Researcher: The target is the von Hippel-Lindau disease tumour suppressor beta domain-containing protein from Cyanophyceae, or possibly one domain of it: MSLKNCFWTSAVILGTFATLMPVPVLAQKKHPAEEIGIRSVNGNLSTSITFVNNRQQIVKVQWLDYRGKRKFYKTLSPSEQYDQQTYLTHPWLITDTSNNSLYLFFPDAQPRTIEIQ

The starting nanobody, numbered sequentially along its chain, is: QVQLQESGGGLVQAGGSLRLSCTYSGQTSSISYLGWFRQAPGKERETVATIFVKFGITQYADAVKGRFTISRDNAKDTVYLEMNSLKPEDTAVYYCASLNQISPGYYTVNWGQGTQVTVSS

Predicted starting complex, target first:
Amino acid sequence: MSLKNCFWTSAVILGTFATLMPVPVLAQKKHPAEEIGIRSVNGNLSTSITFVNNRQQIVKVQWLDYRGKRKFYKTLSPSEQYDQQTYLTHPWLITDTSNNSLYLFFPDAQPRTIEIQ
Amino acid sequence: QVQLQESGGGLVQAGGSLRLSCTYSGQTSSISYLGWFRQAPGKERETVATIFVKFGITQYADAVKGRFTISRDNAKDTVYLEMNSLKPEDTAVYYCASLNQISPGYYTVNWGQGTQVTVSS
């Protein structure tokens, strides 16, 4: 291994000082929708999403607001279920605990269950 | 994969009008959003207008609202940006992009090559 930046089980890029291994601050991974400025649009059709965390890791449920910025709503433990009232034109982002994007979901006109895998 | 190609850019006087076209091809059934974006020299790329394909819902940047219109001709696999009342600050390279759903919750972005719009005083 040429550098310490590859010793970790998660393949994280690390600093190169041989005698000092600071915990790296990893850049948060944006979802492609965030890169192109997808955001909530003011709308009148009320609906809901039930989020079910089927992962073994904790996830965060975040709203992409009217300016395309993340607004934190809920942390979901494995197997946890969470009902969220929303509007048809409002995208929702799922991240890990380090705020790296995992998924983006749009509501349906009918209440929708989303199983996070 | 989706390919996009812009056309219709050029030089226009302030107050004038221009229509940009973006033809898309490939795996077009995966397209969830289409949009127009712009980048002026030394500035970050910004969203101009988007259309949510499933419901036909449009969004506009505040700076262009009331002056620009995004529309789609599904038969021609083309999205348009009609630009009216153009101002010198609208000068930029305009890009077309698609947001494509690969699997539930997972998306990718494809970009066109860009077309120059120059608005003279």
């Amino acid at each position: 291994m040429s550098l310490k930046n590859c010793f970790w089980t998660s393949a994280v890029i690390l600093g190169t000082f041989a005698t000092l291994m600071p915990v790296p601050v990893l850049a948060q991974k944006k979802h492609p929708a965030e890169e192109i400025g997808i955001r909530s649009v003011n709308g009148n059709l009320s609906t809901s999403i039930t989020f079910v965390n089927n992962r073994q890791q904790i996830v965060k449920v975040q709203w992409l607001d009217y300016r395309g910025k993340r607004k934190f709503y809920k942390t979901l433990s494995p197997s946890e279920q969470y009902d969220q009232q929303t509007y048809l034109t409002h995208p929702w982002l799922i991240t890990d605990t380090s705020n790296n994007s995992l998924y983006l979901f749009f509501p349906d006109a009918q209440p929708r269950t989303i199983e996070i895998q | 994969q989706v390919q996009l190609q812009e056309s219709g850019g050029g030089l226009v006087q302030a107050g004038g009008s221009l229509r940009l076209s973006c033809t898309y091809s490939g795996q077009t059934s995966s397209i969830s959003y289409l949009g127009w974006f712009r980048q002026a020299p030394g500035k970050e790329r910004e969203t101009v207008a988007t259309i949510f394909v499933k419901f036909g819902i449009t969004q506009y940047a505040d700076a262009v609202k009331g002056r620009f219109t995004i529309s789609r001709d599904n038969a021609k696999d083309t999205v348009y940006l009609e630009m009216n009342s153009l101002k010198p600050e609208d000068t930029a390279v305009y890009y077309c992009a698609s947001l494509n759903q690969i699997s539930p919750g997972y998306y990718t972005v494809n970009w066109g090559q860009g077309t120059q719009v120059t608005v003279s005083s």

Modeller: All structures and outcomes here are computed predictions, not measurements.

Researcher: What happens with Y107T and V109T in the binder's CDR3?

Modeller: Predicted affinity falls sharply. Originally, Y107 lies against target H31, L104 and F106, and V109 against target P32 and I36. Small, polar threonines probably cover this largely nonpolar surface poorly, but the mutant has no reliable pose to inspect.

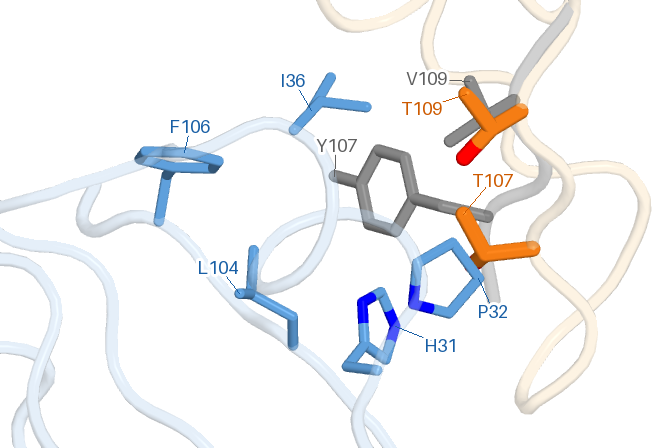
Y107T and V109T near target H31, P32, I36, L104 and F106, with old side chains gray, new ones orange and target residues blue. The close-ups each come from a single predicted structure, whose polar contacts are dashed; the description keeps to bonds found in a majority of the models.

Researcher: What about L99M with Y107R, also in CDR3?

Modeller: Again, predicted affinity falls a long way. Binder L99 normally nestles against target P32, A33 and I36. The new placement is uncertain, so either flexible methionine or charged arginine could be responsible.

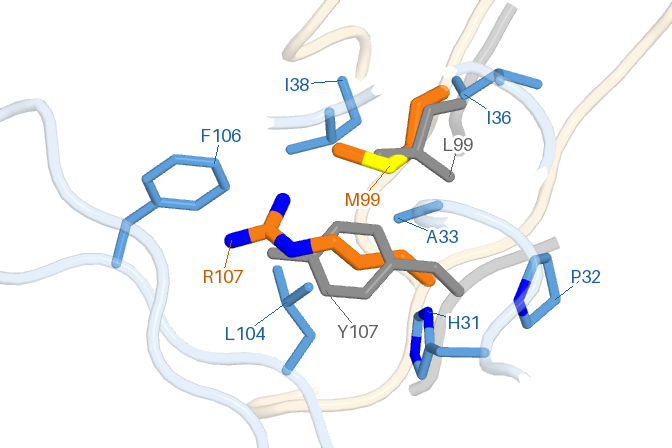
L99M and Y107R near target P32, A33, I36 and F106.

Researcher: And F52M with F55Y, in CDR2?

Modeller: Predicted affinity rises, and this mutant becomes the parent sequence. Methionine keeps phenylalanine's nonpolar contact with target F106, while tyrosine keeps a ring against target L88 and adds a hydroxyl. With the partners unchanged, the contacts don't explain the gain.

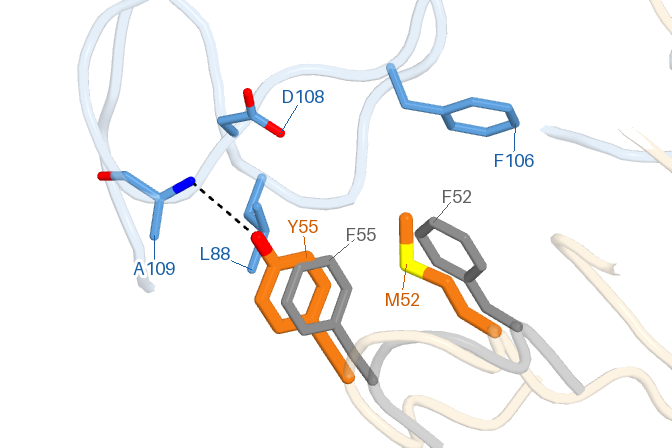
F52M and F55Y with target L88, F106, D108 and A109.

Researcher: How do P104Y and Y107W fare in CDR3?

Modeller: Predicted affinity falls. Where proline only grazed target Y103 and F105, tyrosine rests on both and hydrogen-bonds to the target's E115 backbone. Tryptophan adds target P32 and a hydrogen bond to the L104 backbone. However, binder G105 loses its own backbone bond to target L104, which may outweigh these additions.

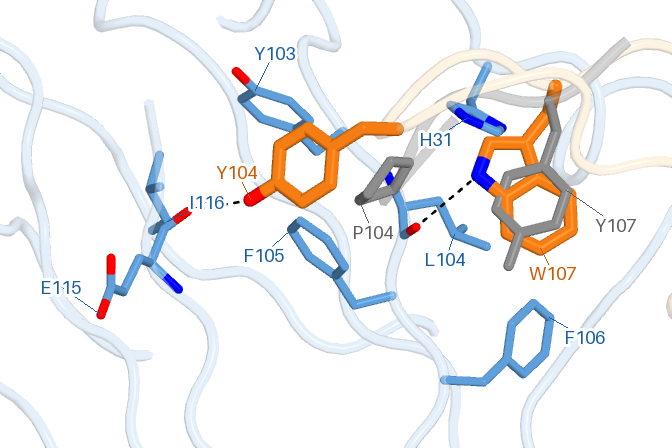
P104Y and Y107W with target Y103, L104, F105 and E115.

Researcher: Suppose we pair Y33V in CDR1 with T108Y in CDR3.

Modeller: That pair raises predicted affinity and gives the new parent sequence. Valine keeps target I38 but gives up F106, and binder position 108 still just brushes target P32. Elsewhere, binder Y55 gains target A109 and binder I57 gains target L88, so CDR2 may settle more snugly.

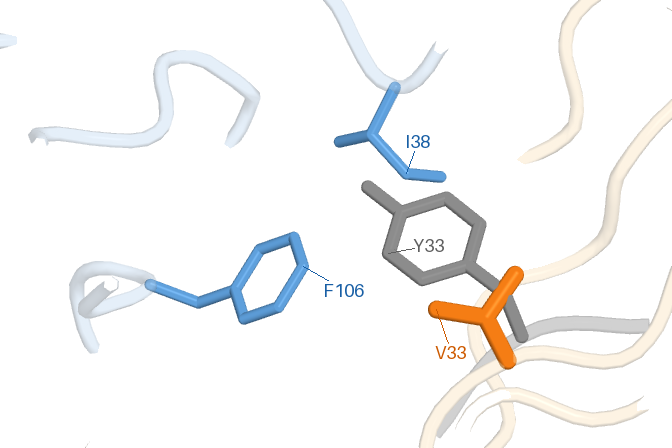
Y33V beside target I38 and F106.

Researcher: What do V33I, I57T and L99D do, across the three CDRs?

Modeller: Predicted affinity falls steeply, and the pose is unreliable. In the parent sequence, V33 touches target I38, I57 meets L88 and T89, and L99 contacts P32, A33, I36 and F106. Burying aspartate in that last, nonpolar patch is probably costly, though the other replacements may contribute.

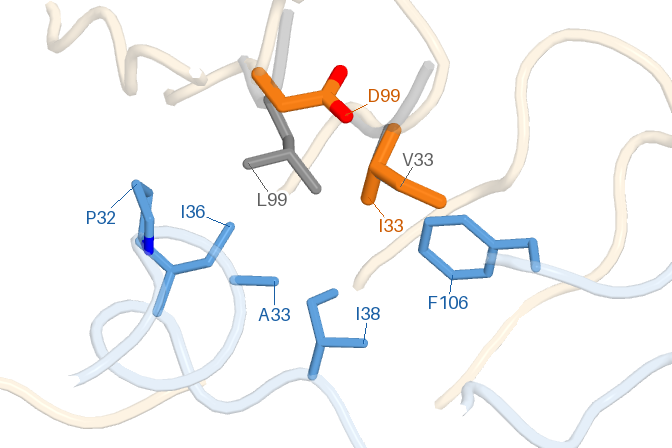
L99D and V33I laid onto the earlier pose, near target P32, A33, I36, I38 and F106.

Researcher: And two histidines, L99H and Y108H?

Modeller: A large fall in predicted affinity follows, with no trustworthy pose. Binder Y108 hardly meets the target, so I suspect the polar ring replacing the well-packed leucine.

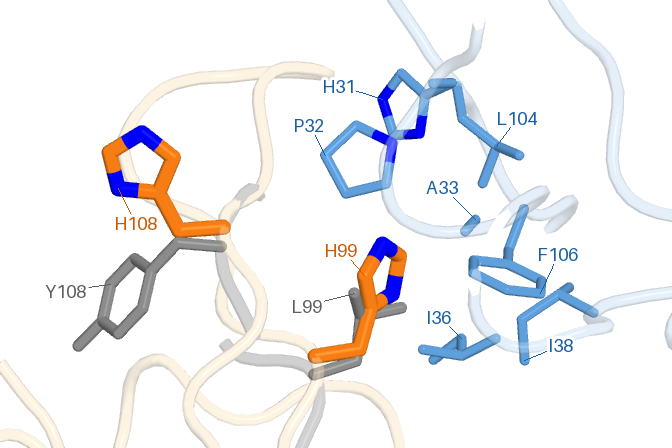
L99H and Y108H near target P32, A33, I36 and F106.

Researcher: What about L99K with G105A?

Modeller: Predicted affinity falls heavily, and the placement is again uncertain. Lysine brings charge to leucine's nonpolar site. Binder G105 normally hydrogen-bonds through its backbone to target H31 and L104, and even a methyl group might disturb that arrangement.

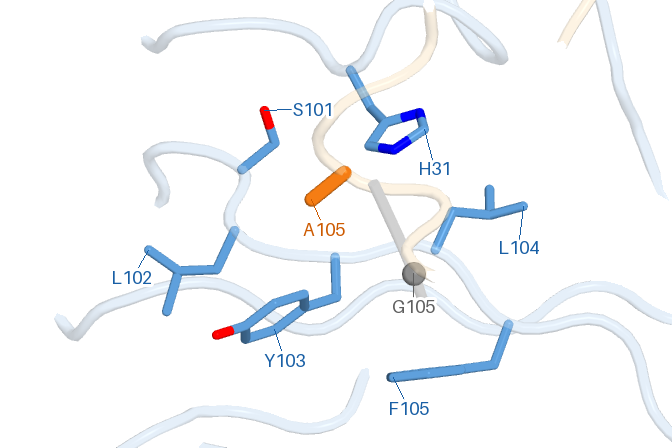
G105A laid onto the earlier pose, near target H31, Y103 and L104.

Researcher: How about K54E in CDR2, with P104A and G105D?

Modeller: Predicted affinity falls markedly. Binder K54's salt bridge with target D108 gives way to two nearby negative charges. Alanine only skims target Y103, while aspartate leans on it and lacks glycine's hydrogen bonds. Binder Y107 gains a bond to the target's L104 backbone but leaves F106. Repulsion and the disturbed loop plausibly both matter.

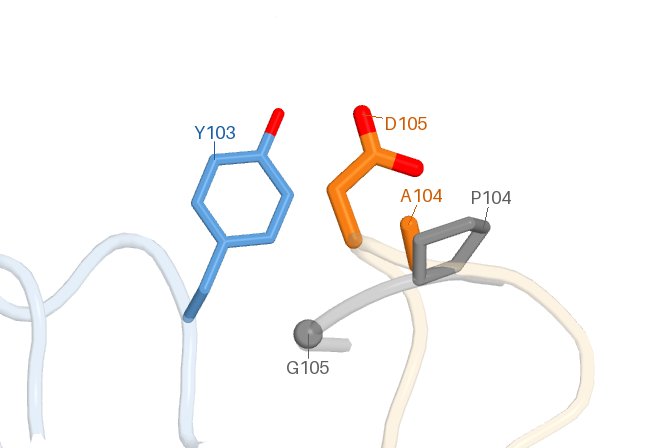
G105D and P104A near target Y103, with the old binder laid onto the new pose.

Researcher: What comes of V33I with L99F?

Modeller: Predicted affinity falls. Isoleucine adds target F106, while phenylalanine trades F106 for L104. Binder Y107 loses target F106 and binder V109 loses target P32, suggesting that the extra bulk displaces neighbours.

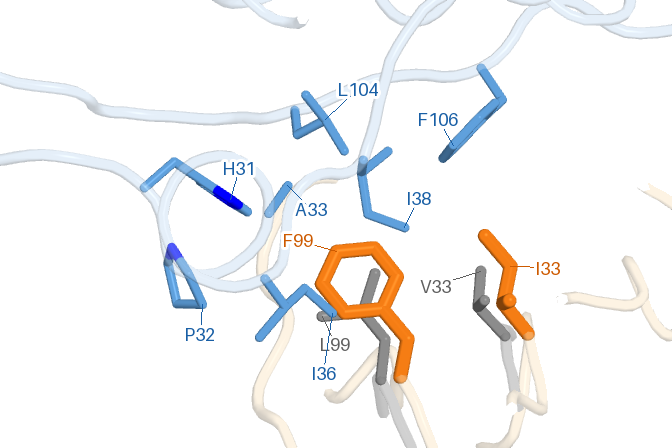
V33I and L99F with target P32, I38, L104 and F106.

Researcher: And L99F with Y107F?

Modeller: Here predicted affinity falls sharply. Binder F107 keeps tyrosine's partners, but F99 leaves target P32 and F106 for H31, I38 and L104. The bond from binder G105 to target H31 disappears, as does binder V109's contact with target P32. The ring at 99 may fit poorly despite being hydrophobic.

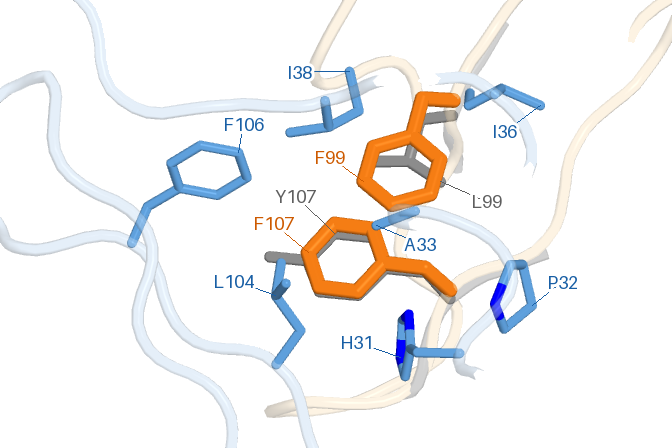
L99F and Y107F with target H31, P32, I38, L104 and F106.

Researcher: What does L99M with Y107W give?

Modeller: It gives a steep fall in predicted affinity. Methionine touches only target I36 and I38. Tryptophan bonds to the target's L104 backbone, but binder G105 and V109 lose target H31 and P32 respectively. Binder K65 also approaches the like-charged target R39. Leucine's branched shape may be hard to replace.

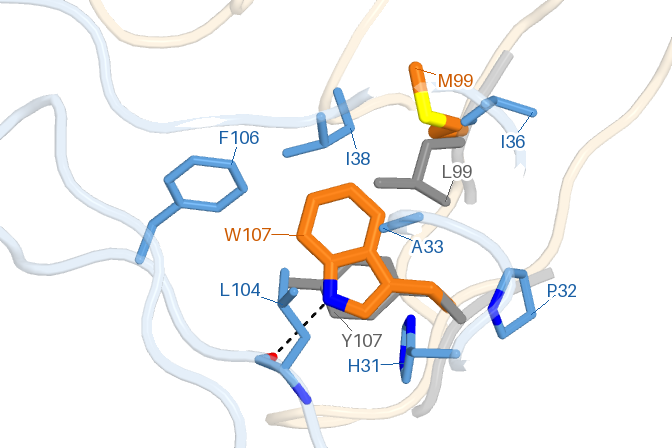
L99M and Y107W with target H31, I36, I38 and L104.

Researcher: Consider M52Y with L99Y.

Modeller: Predicted affinity falls far below that of the parent sequence. Binder Y52 retains target F106, but Y99 swaps target I36 and F106 for H31. Binder Y107 shifts from target F106 to P32, and binder G105 loses both hydrogen bonds, consistent with CDR3 being pushed out of place.

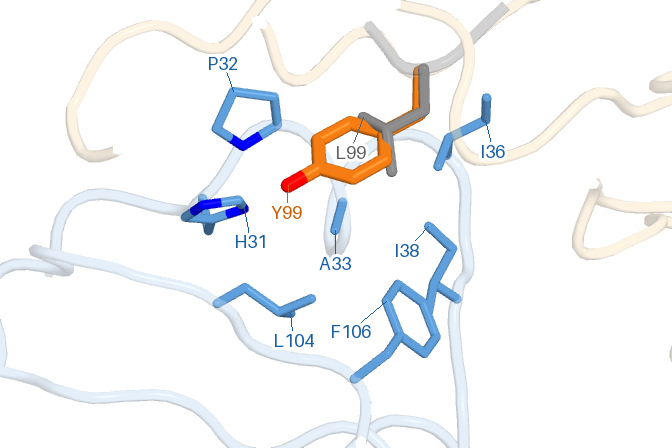
L99Y near target H31, P32, A33, I36 and F106.

Researcher: What about restoring tyrosine with V33Y, alongside Y106R in CDR3?

Modeller: Predicted affinity is essentially unchanged, and the parent sequence stays. Tyrosine regains target F106, and arginine lies against target Y103, which the old side chain only grazed. Binder Y55 and I57 lose target A109 and L88 respectively, so gains and losses may cancel.

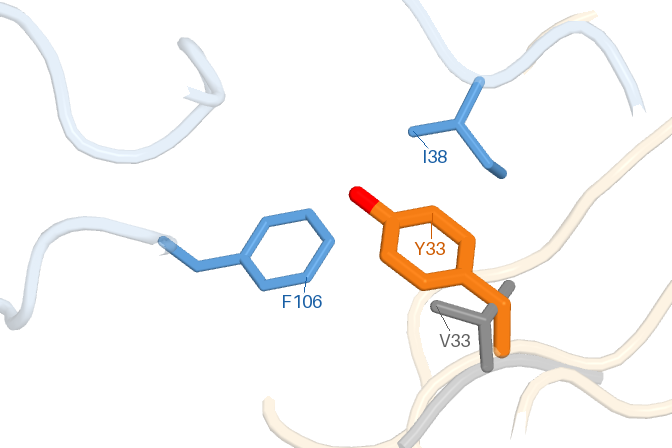
V33Y beside target I38 and F106.

Researcher: And G105M with Y107Q?

Modeller: This mutant's predicted affinity falls. Methionine contacts target Y103 and F105 but forfeits glycine's backbone bonds. Glutamine hydrogen-bonds to target H31 and the L104 backbone, while giving up tyrosine's packing against L104 and F106. Binder Q59 gains a bond to the target's G37 backbone, but binder L99 loses target I36. The new contacts apparently don't compensate.

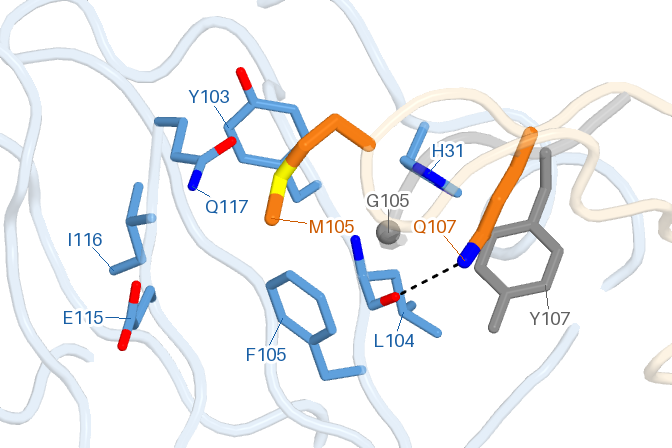
G105M and Y107Q with target H31, Y103, L104 and F105.

Researcher: How does L99F do with P104V?

Modeller: Predicted affinity falls substantially. Valine settles against target F105, and phenylalanine spreads onto target H31, I38 and L104 while leaving P32. Binder G105 again loses its bond to target H31. Touching more residues seems no substitute for fitting well.

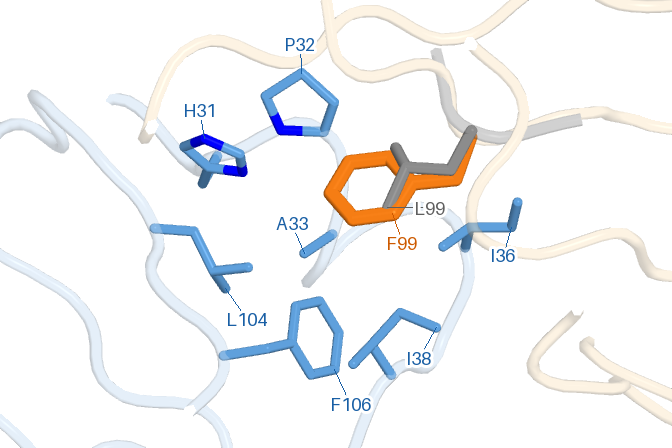
L99F among target H31, P32, I36, I38 and L104.

Researcher: What about K54Y and Q59Y in CDR2?

Modeller: Predicted affinity holds about level, so neither replacement is kept. Binder Y54 loses the salt bridge to target D108 and finds no stable partner. Y59 keeps glutamine's contacts with target R39 and V41 and adds a hydrogen bond to R39, possibly offsetting that loss.

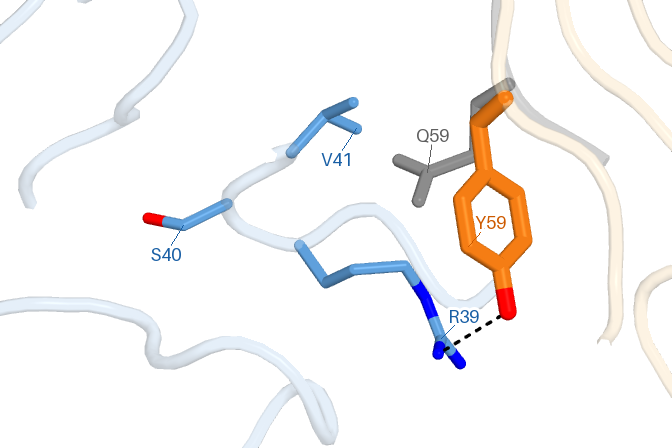
Q59Y beside target R39, S40 and V41.

Researcher: And Y55R with Y108F?

Modeller: The fall in predicted affinity is large. In the parent sequence, Y55 lies against target L88, D108 and A109 and bonds to the A109 backbone. Arginine keeps only L88, while binder F108 still just grazes target P32. Binder K54 loses its salt bridge, I57 leaves target L88, and K65 nears target R39. Tyrosine at 55 probably helps seat CDR2.

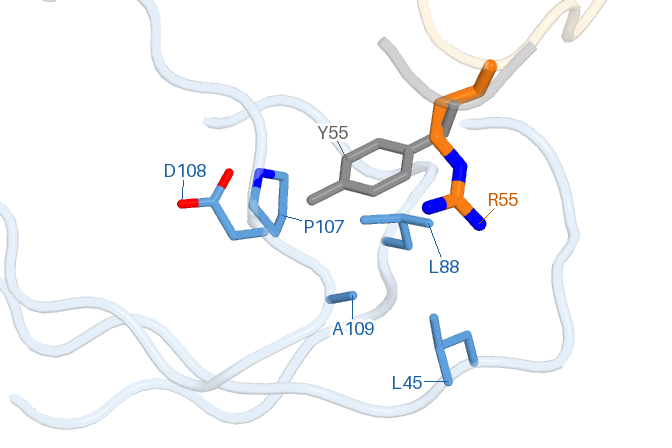
Y55R near target L88, D108 and A109.

Researcher: What happens with T58I and Q59Y in CDR2, plus Y107H?

Modeller: Predicted affinity rises, and all three replacements are kept. Isoleucine lightly touches target V41, where threonine had no lasting contact, and binder I57 now reaches V41 too. Y59 leaves V41 but hydrogen-bonds to target R39. Histidine gives up target F106, keeps a ring against H31 and L104, and hydrogen-bonds to H31. Adding these bonds while preserving binder G105's may explain the gain, though no replacement is isolated.

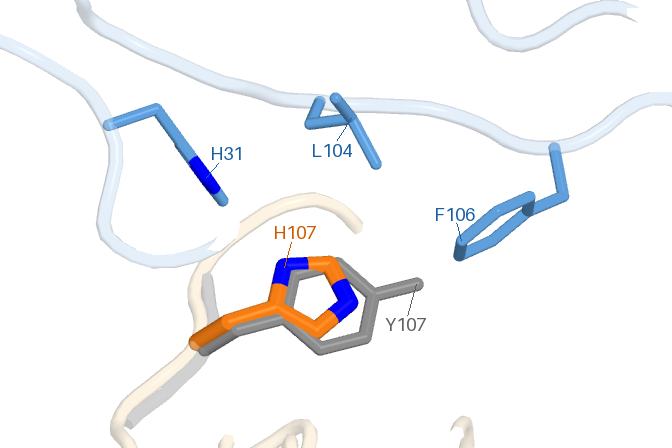
Y107H with target H31, L104 and F106.

Researcher: Which design is best overall?

Modeller: That mutant, carrying Y33V, F52M, F55Y, T58I, Q59Y, Y107H and T108Y. Its predicted affinity is far above the starting design's, and its interface is confidently modelled: QVQLQESGGGLVQAGGSLRLSCTYSGQTSSISVLGWFRQAPGKERETVATIMVKYGIIYYADAVKGRFTISRDNAKDTVYLEMNSLKPEDTAVYYCASLNQISPGYHYVNWGQGTQVTVSS

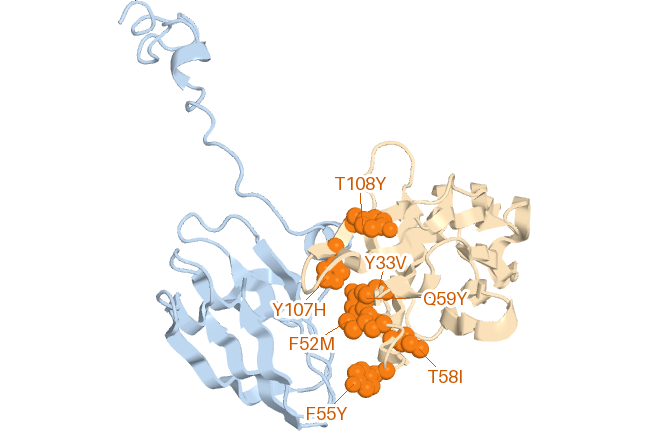
The final complex, with the target pale blue, the binder pale orange and side chains differing from the start as orange spheres.

Researcher: So what does this target want from a binder?

Modeller: The predictions favor a close nonpolar fit around target P32, A33 and I36, supplied by binder L99 and V109, with framework F37 and W111 also covering I36 and T47 bonding to its backbone. They favor glycine at binder 105 for backbone bonds to target H31 and L104, and a ring at 107, with hydrogen-bonding histidine in the best design.

Binder V33 and M52 provide nonpolar cover for target I38 and F106, and I57 for V41, L88 and T89. Tyrosines suit binder 55 and 59, combining packing with hydrogen bonds to target A109 and R39, while binder K54 complements target D108.

The predictions discourage negative charge at binder 54, arginine at 55, and replacing L99 or G105, although each was changed only alongside other positions. Above all, they disfavor extra bulk that gains contacts at the expense of CDR3's backbone hydrogen bonds.